Engineer: The target is ribonuclease VapC3 from Thermoprotei: MRGSTQGCSPTGREAIVLDTGAFIAGKAAALPGRLATPPRVLEEVRDRGSRSLLELLQSTGRLEVLAPSTRALERAREEARRAGVLGRLSGADLEVLALALDLAWQGCRVAVATDDYTLQRLAARLGLGVVRLRYRGAV

The starting design is a 64-residue minibinder: SREERYEALLELRAAFREAYRERLREARRHAGGGEPREEDRATLRAFEELFPALEREIRRVRQQ

This is the structural model for those sequences.
């Protein structure tokens, strides 16, 4: 089974899709459950600490690298264009949103893990959850 | 290389310890002397589940 919808049960199993920032300073280690990231994020993770975290998570089975569909990419680009932010997003950002859409369309409860406000806003517009990578206490 | 891999894993361990300590301090602040929040407990448990895997990988690479 080539890592895709196998972990999304009829009860809406949770999946968290990681942007590049999730691998900085061990942040993704704090995220419980099942993690996914698109290939373009893998290409952007270059510093050795972030790379080591990515590889550790893959080796433990917590993280899968999954390519988004063309349809999901088209939808993510369209929403970014409608929101006026397409020019502010990298290819990796678009793949993150697209992968999250694919997983949601397959029945997962999906959140995007990012501190990037633009990505958070687009995820919300697409009906996706958001997981912040840092805690800032309100009180 | 293997040497670079080993050193990167040691750096990751240092980053894990620091991030864990920061999250623990935040969890205590959020609780304000009470019970830890569920979100904070989940975060801490996610870290704690990875420590043994990290130590195993460090040992494995050391022995190659």

How does it sit on the target?

Analyst: It uses two helices. On helix 1, A8 and E11 meet the target's R48, E11 through a salt bridge, while L12 lies against target S52 and L53, and F16 against target A29, L53 and L56. On helix 2, T43, A46 and F47 cover the target's A29, A30 and P32. Binder L50 reaches target A29, L57 and R62, and binder L54 rests on target L56. All structures and binding changes here are computed from modelled interfaces, not measured.

Engineer: What happens with T43A and A46S, both on helix 2?

Analyst: Predicted affinity increases greatly, and this becomes the parent sequence. A43 touches target A30, as threonine does. At position 46, alanine only rests against target A30 and P32, whereas serine keeps the A30 contact and hydrogen-bonds to target R62 and the backbone of A29 and L31. A small hydroxyl satisfying backbone groups plausibly explains the gain, though neither swap is tested alone.

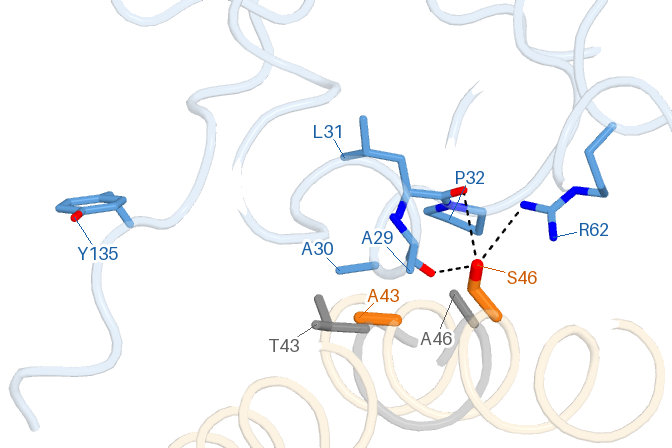
T43A and A46S are shown with old side chains in gray, new ones in orange, and target residues including A29, A30, L31 and R62 in blue. Throughout, dashed lines are the polar contacts of just the one model drawn; some don't hold up in repeat predictions, and the text doesn't count them.

Engineer: How about F47L with L54M?

Analyst: That ranks far worse, so the parent stays. L47 still meets target A29 and A30, and M54 still meets target L56. However, binder S46 loses its hydrogen bonds to the target's A29 backbone and R62, reaching R62 through its own backbone instead. The new shapes may seat helix 2 differently.

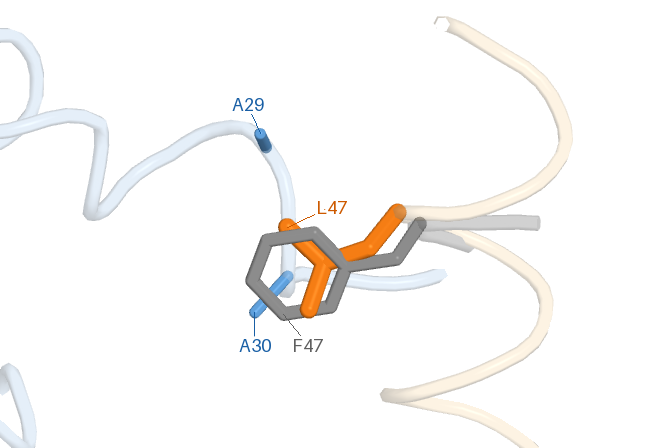
F47L is shown beside target A29 and A30.

Engineer: And L9K with S46T?

Analyst: Computed binding goes down sharply. Position 9 only grazes the target with either side chain. T46 keeps the bond to the target's A29 backbone but loses those to L31 and R62, while binder A42 and A43 come away from target P32 and A30. Threonine's extra methyl may crowd a close fit.

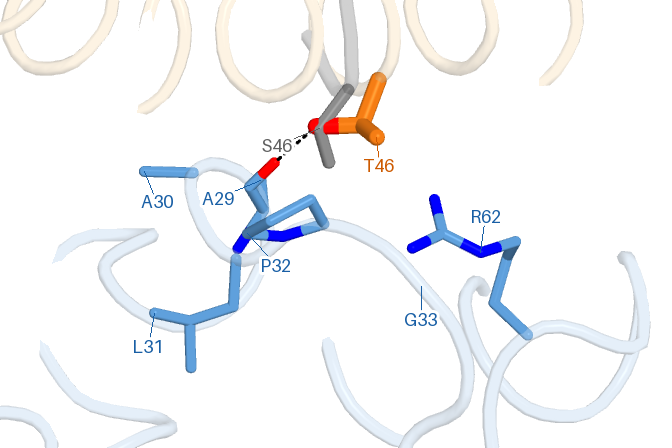
S46T is shown with target A29 through G33 and R62.

Engineer: What do A8E and R23E do on helix 1?

Analyst: The pair is strongly disfavored by the calculation. A8 sits against target R48, but E8 only skims R48 and S52. E23 gains a salt bridge to target R136, where R23 has no lasting contact. A new salt bridge evidently does not guarantee a better design, and the cost could come from either swap.

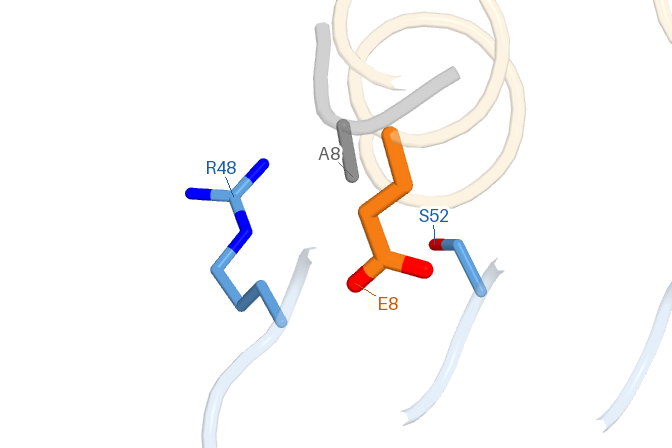
A8E is shown near target R48 and S52.

Engineer: What about L12A with R13L?

Analyst: Predicted affinity decreases greatly, and the binder cannot be placed reliably, so there are no new contacts to interpret. In the parent, L12 lies against target S52 and L53, while R13 has no consistent partner. That makes the lost leucine the likelier cause, though this round cannot separate them.

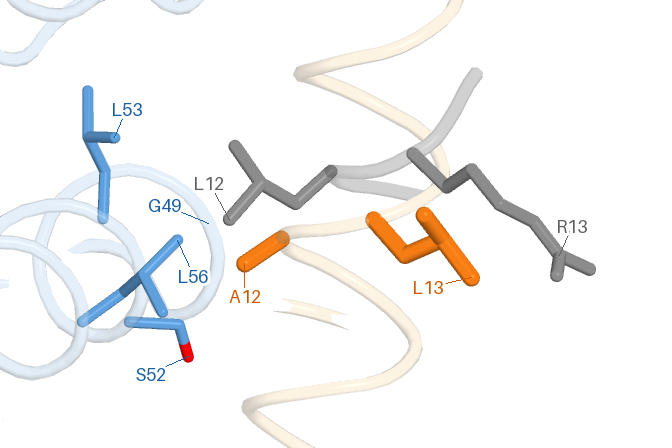
L12A and R13L are shown with target G49, S52, L53 and L56.

Engineer: How does R5W fare by itself?

Analyst: It ranks worse. R5 makes no stable contact, whereas tryptophan lies across target R51, S52 and E55. Binder F16 also gains target G26, and binder F47 forms a backbone hydrogen bond with target A29. These added contacts do not explain the decline, although covering charged groups with a large ring could carry a cost.

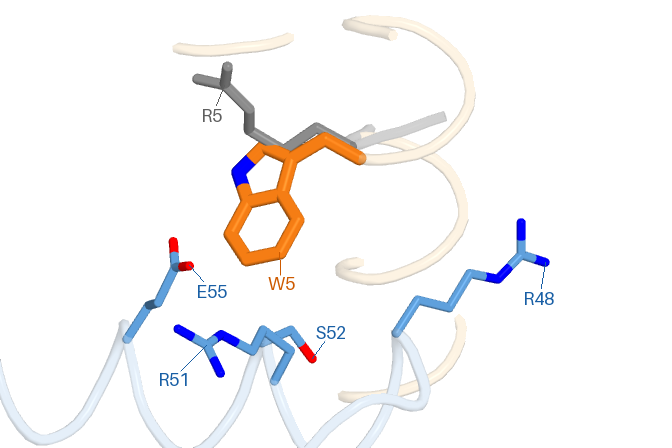
R5W is shown with target R48, R51, S52 and E55.

Engineer: And L9V together with F47V?

Analyst: The predicted effect is negative. V9 brushes target S52 just as leucine does. V47 retains target A29 and A30 and adds a backbone hydrogen bond to A29, while binder E4 and R23 pick up target R48 and A30. The contacts offer no clear cause. Valine is smaller than either original residue and less suited to a helix, which may matter.

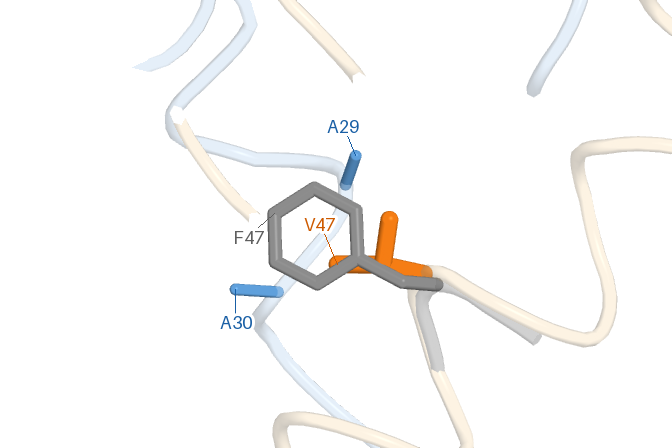
F47V is shown next to target A29 and A30.

Engineer: What comes of L12M with F47I?

Analyst: Computed binding goes down steeply. M12 keeps target S52 and L53 and adds L56, and I47 keeps target A29 and A30, with a backbone bond to A29. But binder S46 trades its bonds to target A29 and R62 for a backbone bond to R62, as in the F47L round. The repetition suggests that phenylalanine helps position the serine, though the valine variant shows no such loss and each comes with another swap.

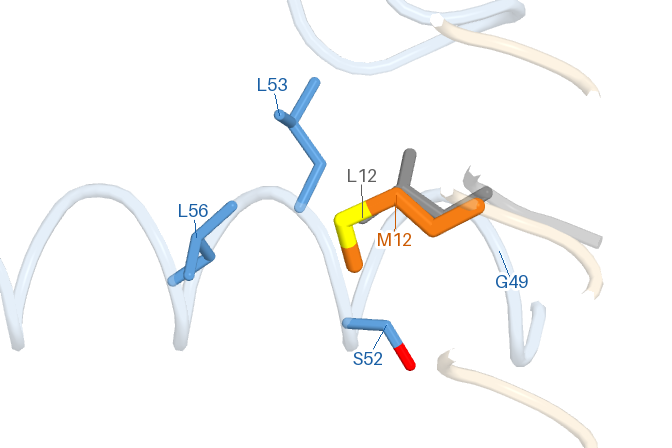
L12M is shown among target G49, S52, L53 and L56.

Engineer: Suppose A8E is paired with S46N.

Analyst: The design ranks far worse, and the prediction settles on no trustworthy arrangement of the complex. Both swaps enlarge small residues that touch the target, A8 at target R48 and S46 at the target backbone around A29 and L31. Either could be responsible.

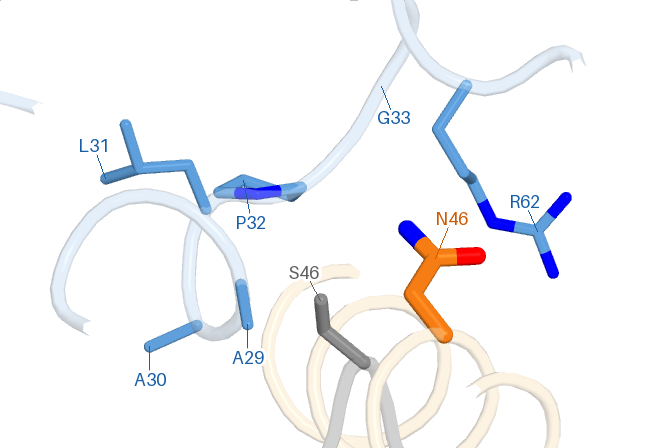
S46N is shown with target A29 through G33 and R62.

Engineer: What does L12A do alone?

Analyst: The predicted effect is strongly negative, again without a dependable placement. Shortening this leucine is therefore enough to do the damage without R13L. Its nonpolar bulk against target S52 and L53 probably anchors helix 1.

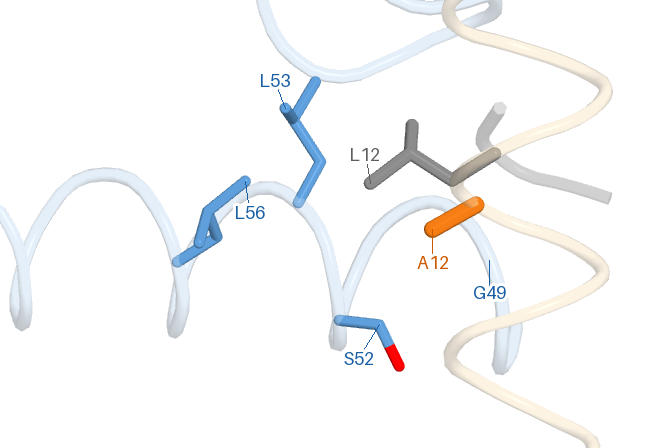
L12A is shown facing target G49, S52, L53 and L56.

Engineer: And A15L with S46N?

Analyst: Predicted affinity decreases by a wide margin. L15 reaches target A25, where alanine has no regular contact. N46 bonds to the backbone of target A30 and L31 but lacks serine's bonds to A29 and R62, and binder A42 and A43 lose their contacts, as they do with threonine. Every round that replaces S46 with something larger fares badly, suggesting that this site has little spare room.

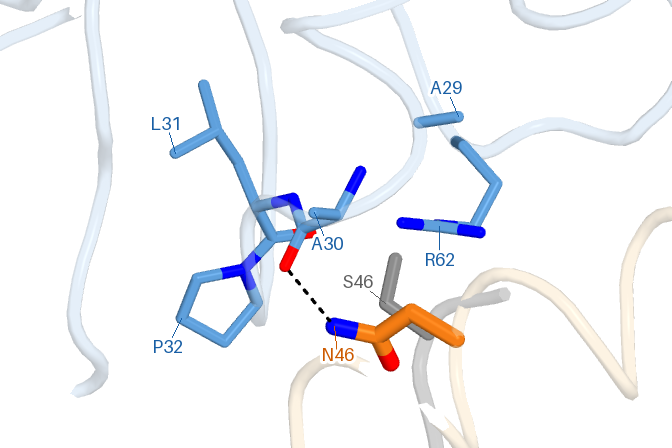
S46N is shown beside target A29, A30, L31, P32 and R62.

Engineer: What about A15M with E18R?

Analyst: This pair is favored by the calculation, and both swaps join the parent sequence. M15 extends to target A25, G26 and G49, where alanine holds no contact. Such small target residues leave room that a long, flexible side chain can fill. Position 18 has no stable partner before or after, so methionine is the more visible explanation, but the charge reversal may contribute.

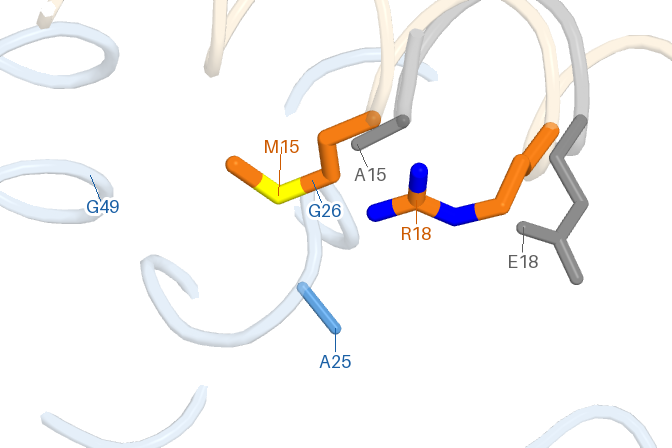
A15M and E18R are shown with target A25, G26 and G49.

Engineer: On that parent, how do A8E and E57R fare?

Analyst: Computed binding is essentially unchanged, and neither is kept. Here E8 preserves alanine's contact with target R48 and adds a salt bridge to it. R57 hydrogen-bonds to target S59, where E57 has no lasting partner. Such polar contacts may only repay the cost of shedding water. A8E thus appears tolerable in this setting, unless E57R masks a penalty.

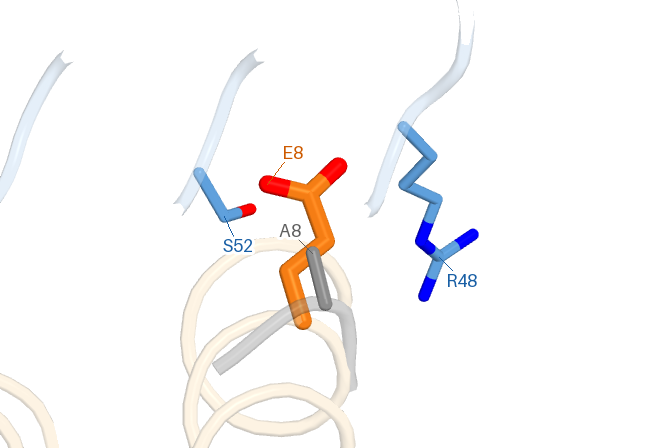
A8E is shown alongside target R48 and S52.

Engineer: What does F16M do?

Analyst: Predicted affinity increases, and the swap is carried forward. F16 touches target A29, L53 and L56, while M16 retains only L56. However, binder M15 now reaches target L53, and binder F47 forms a backbone hydrogen bond with target A29. A slimmer, flexible side chain may let its neighbors settle closer.

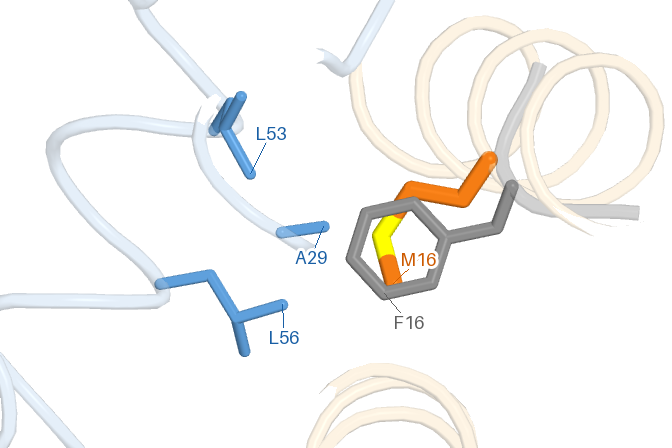
F16M is shown with target A29, L53 and L56.

Engineer: And A8Y with L50Y?

Analyst: That ranks far worse than the parent. Y8 stays against target R48. Y50 adds target L56 and R62 to leucine's A29, L57 and T60, and binder E49 gains a salt bridge to R62. Meanwhile, binder E7 loses its salt bridge to target R48, and binder L12 and M15 lose target L56 and G49, respectively. One or both rings may push helix 1 out of position.

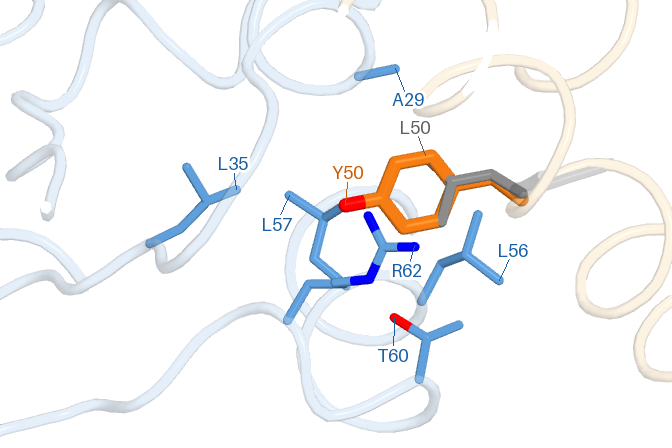
L50Y is shown among target A29, L56, L57, T60 and R62.

Engineer: How about E26N with E49D?

Analyst: The predicted effect is about neutral, so the parent stays. The shorter N26 gives up the contact with target Y135, and D49 loses a glancing touch on target R62. Neither contact seems to contribute much.

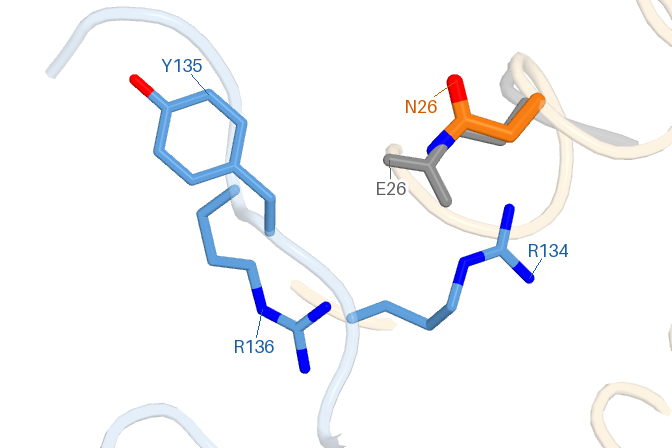
E26N is shown near target R134, Y135 and R136.

Engineer: Which design ranks best overall?

Analyst: The one carrying A15M, F16M, E18R, T43A and A46S. It ranks far better than the start, and its interface is predicted with confidence. Its sequence is: SREERYEALLELRAMMRRAYRERLREARRHAGGGEPREEDRAALRSFEELFPALEREIRRVRQQ

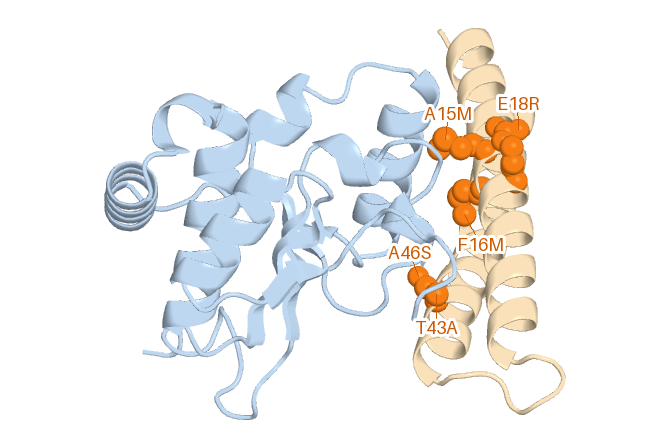
The whole final complex is shown with the target in pale blue, the binder in pale orange, and side chains that differ from the start as orange spheres.

Engineer: What does this target want from a binder?

Analyst: On helix 1, the predictions favor nonpolar side chains that fit without crowding: leucine at 12 against target S52, L53 and L56, methionine at 15 over target A25, G26, G49 and L53, and methionine rather than phenylalanine at 16. Binder E7 and E11 form salt bridges with target R48, beside a small A8.

On helix 2, they favor serine at 46, bonding to target R62 and the backbone of A29 and L31, with alanines nearby at 42 and 43. Binder F47 covers target A29 and A30, and leucines at 50 and 54 meet the patch around target L56 and L57. Much of this helix's evidence comes from paired swaps.

The predictions argue against alanine at 12 and tryptophan at 5 and, less directly, against enlarging S46, making 47 aliphatic, or placing tyrosines at 8 and 50 together. They favor preserving the fit around binder L12 and S46 over adding contacts at the edges.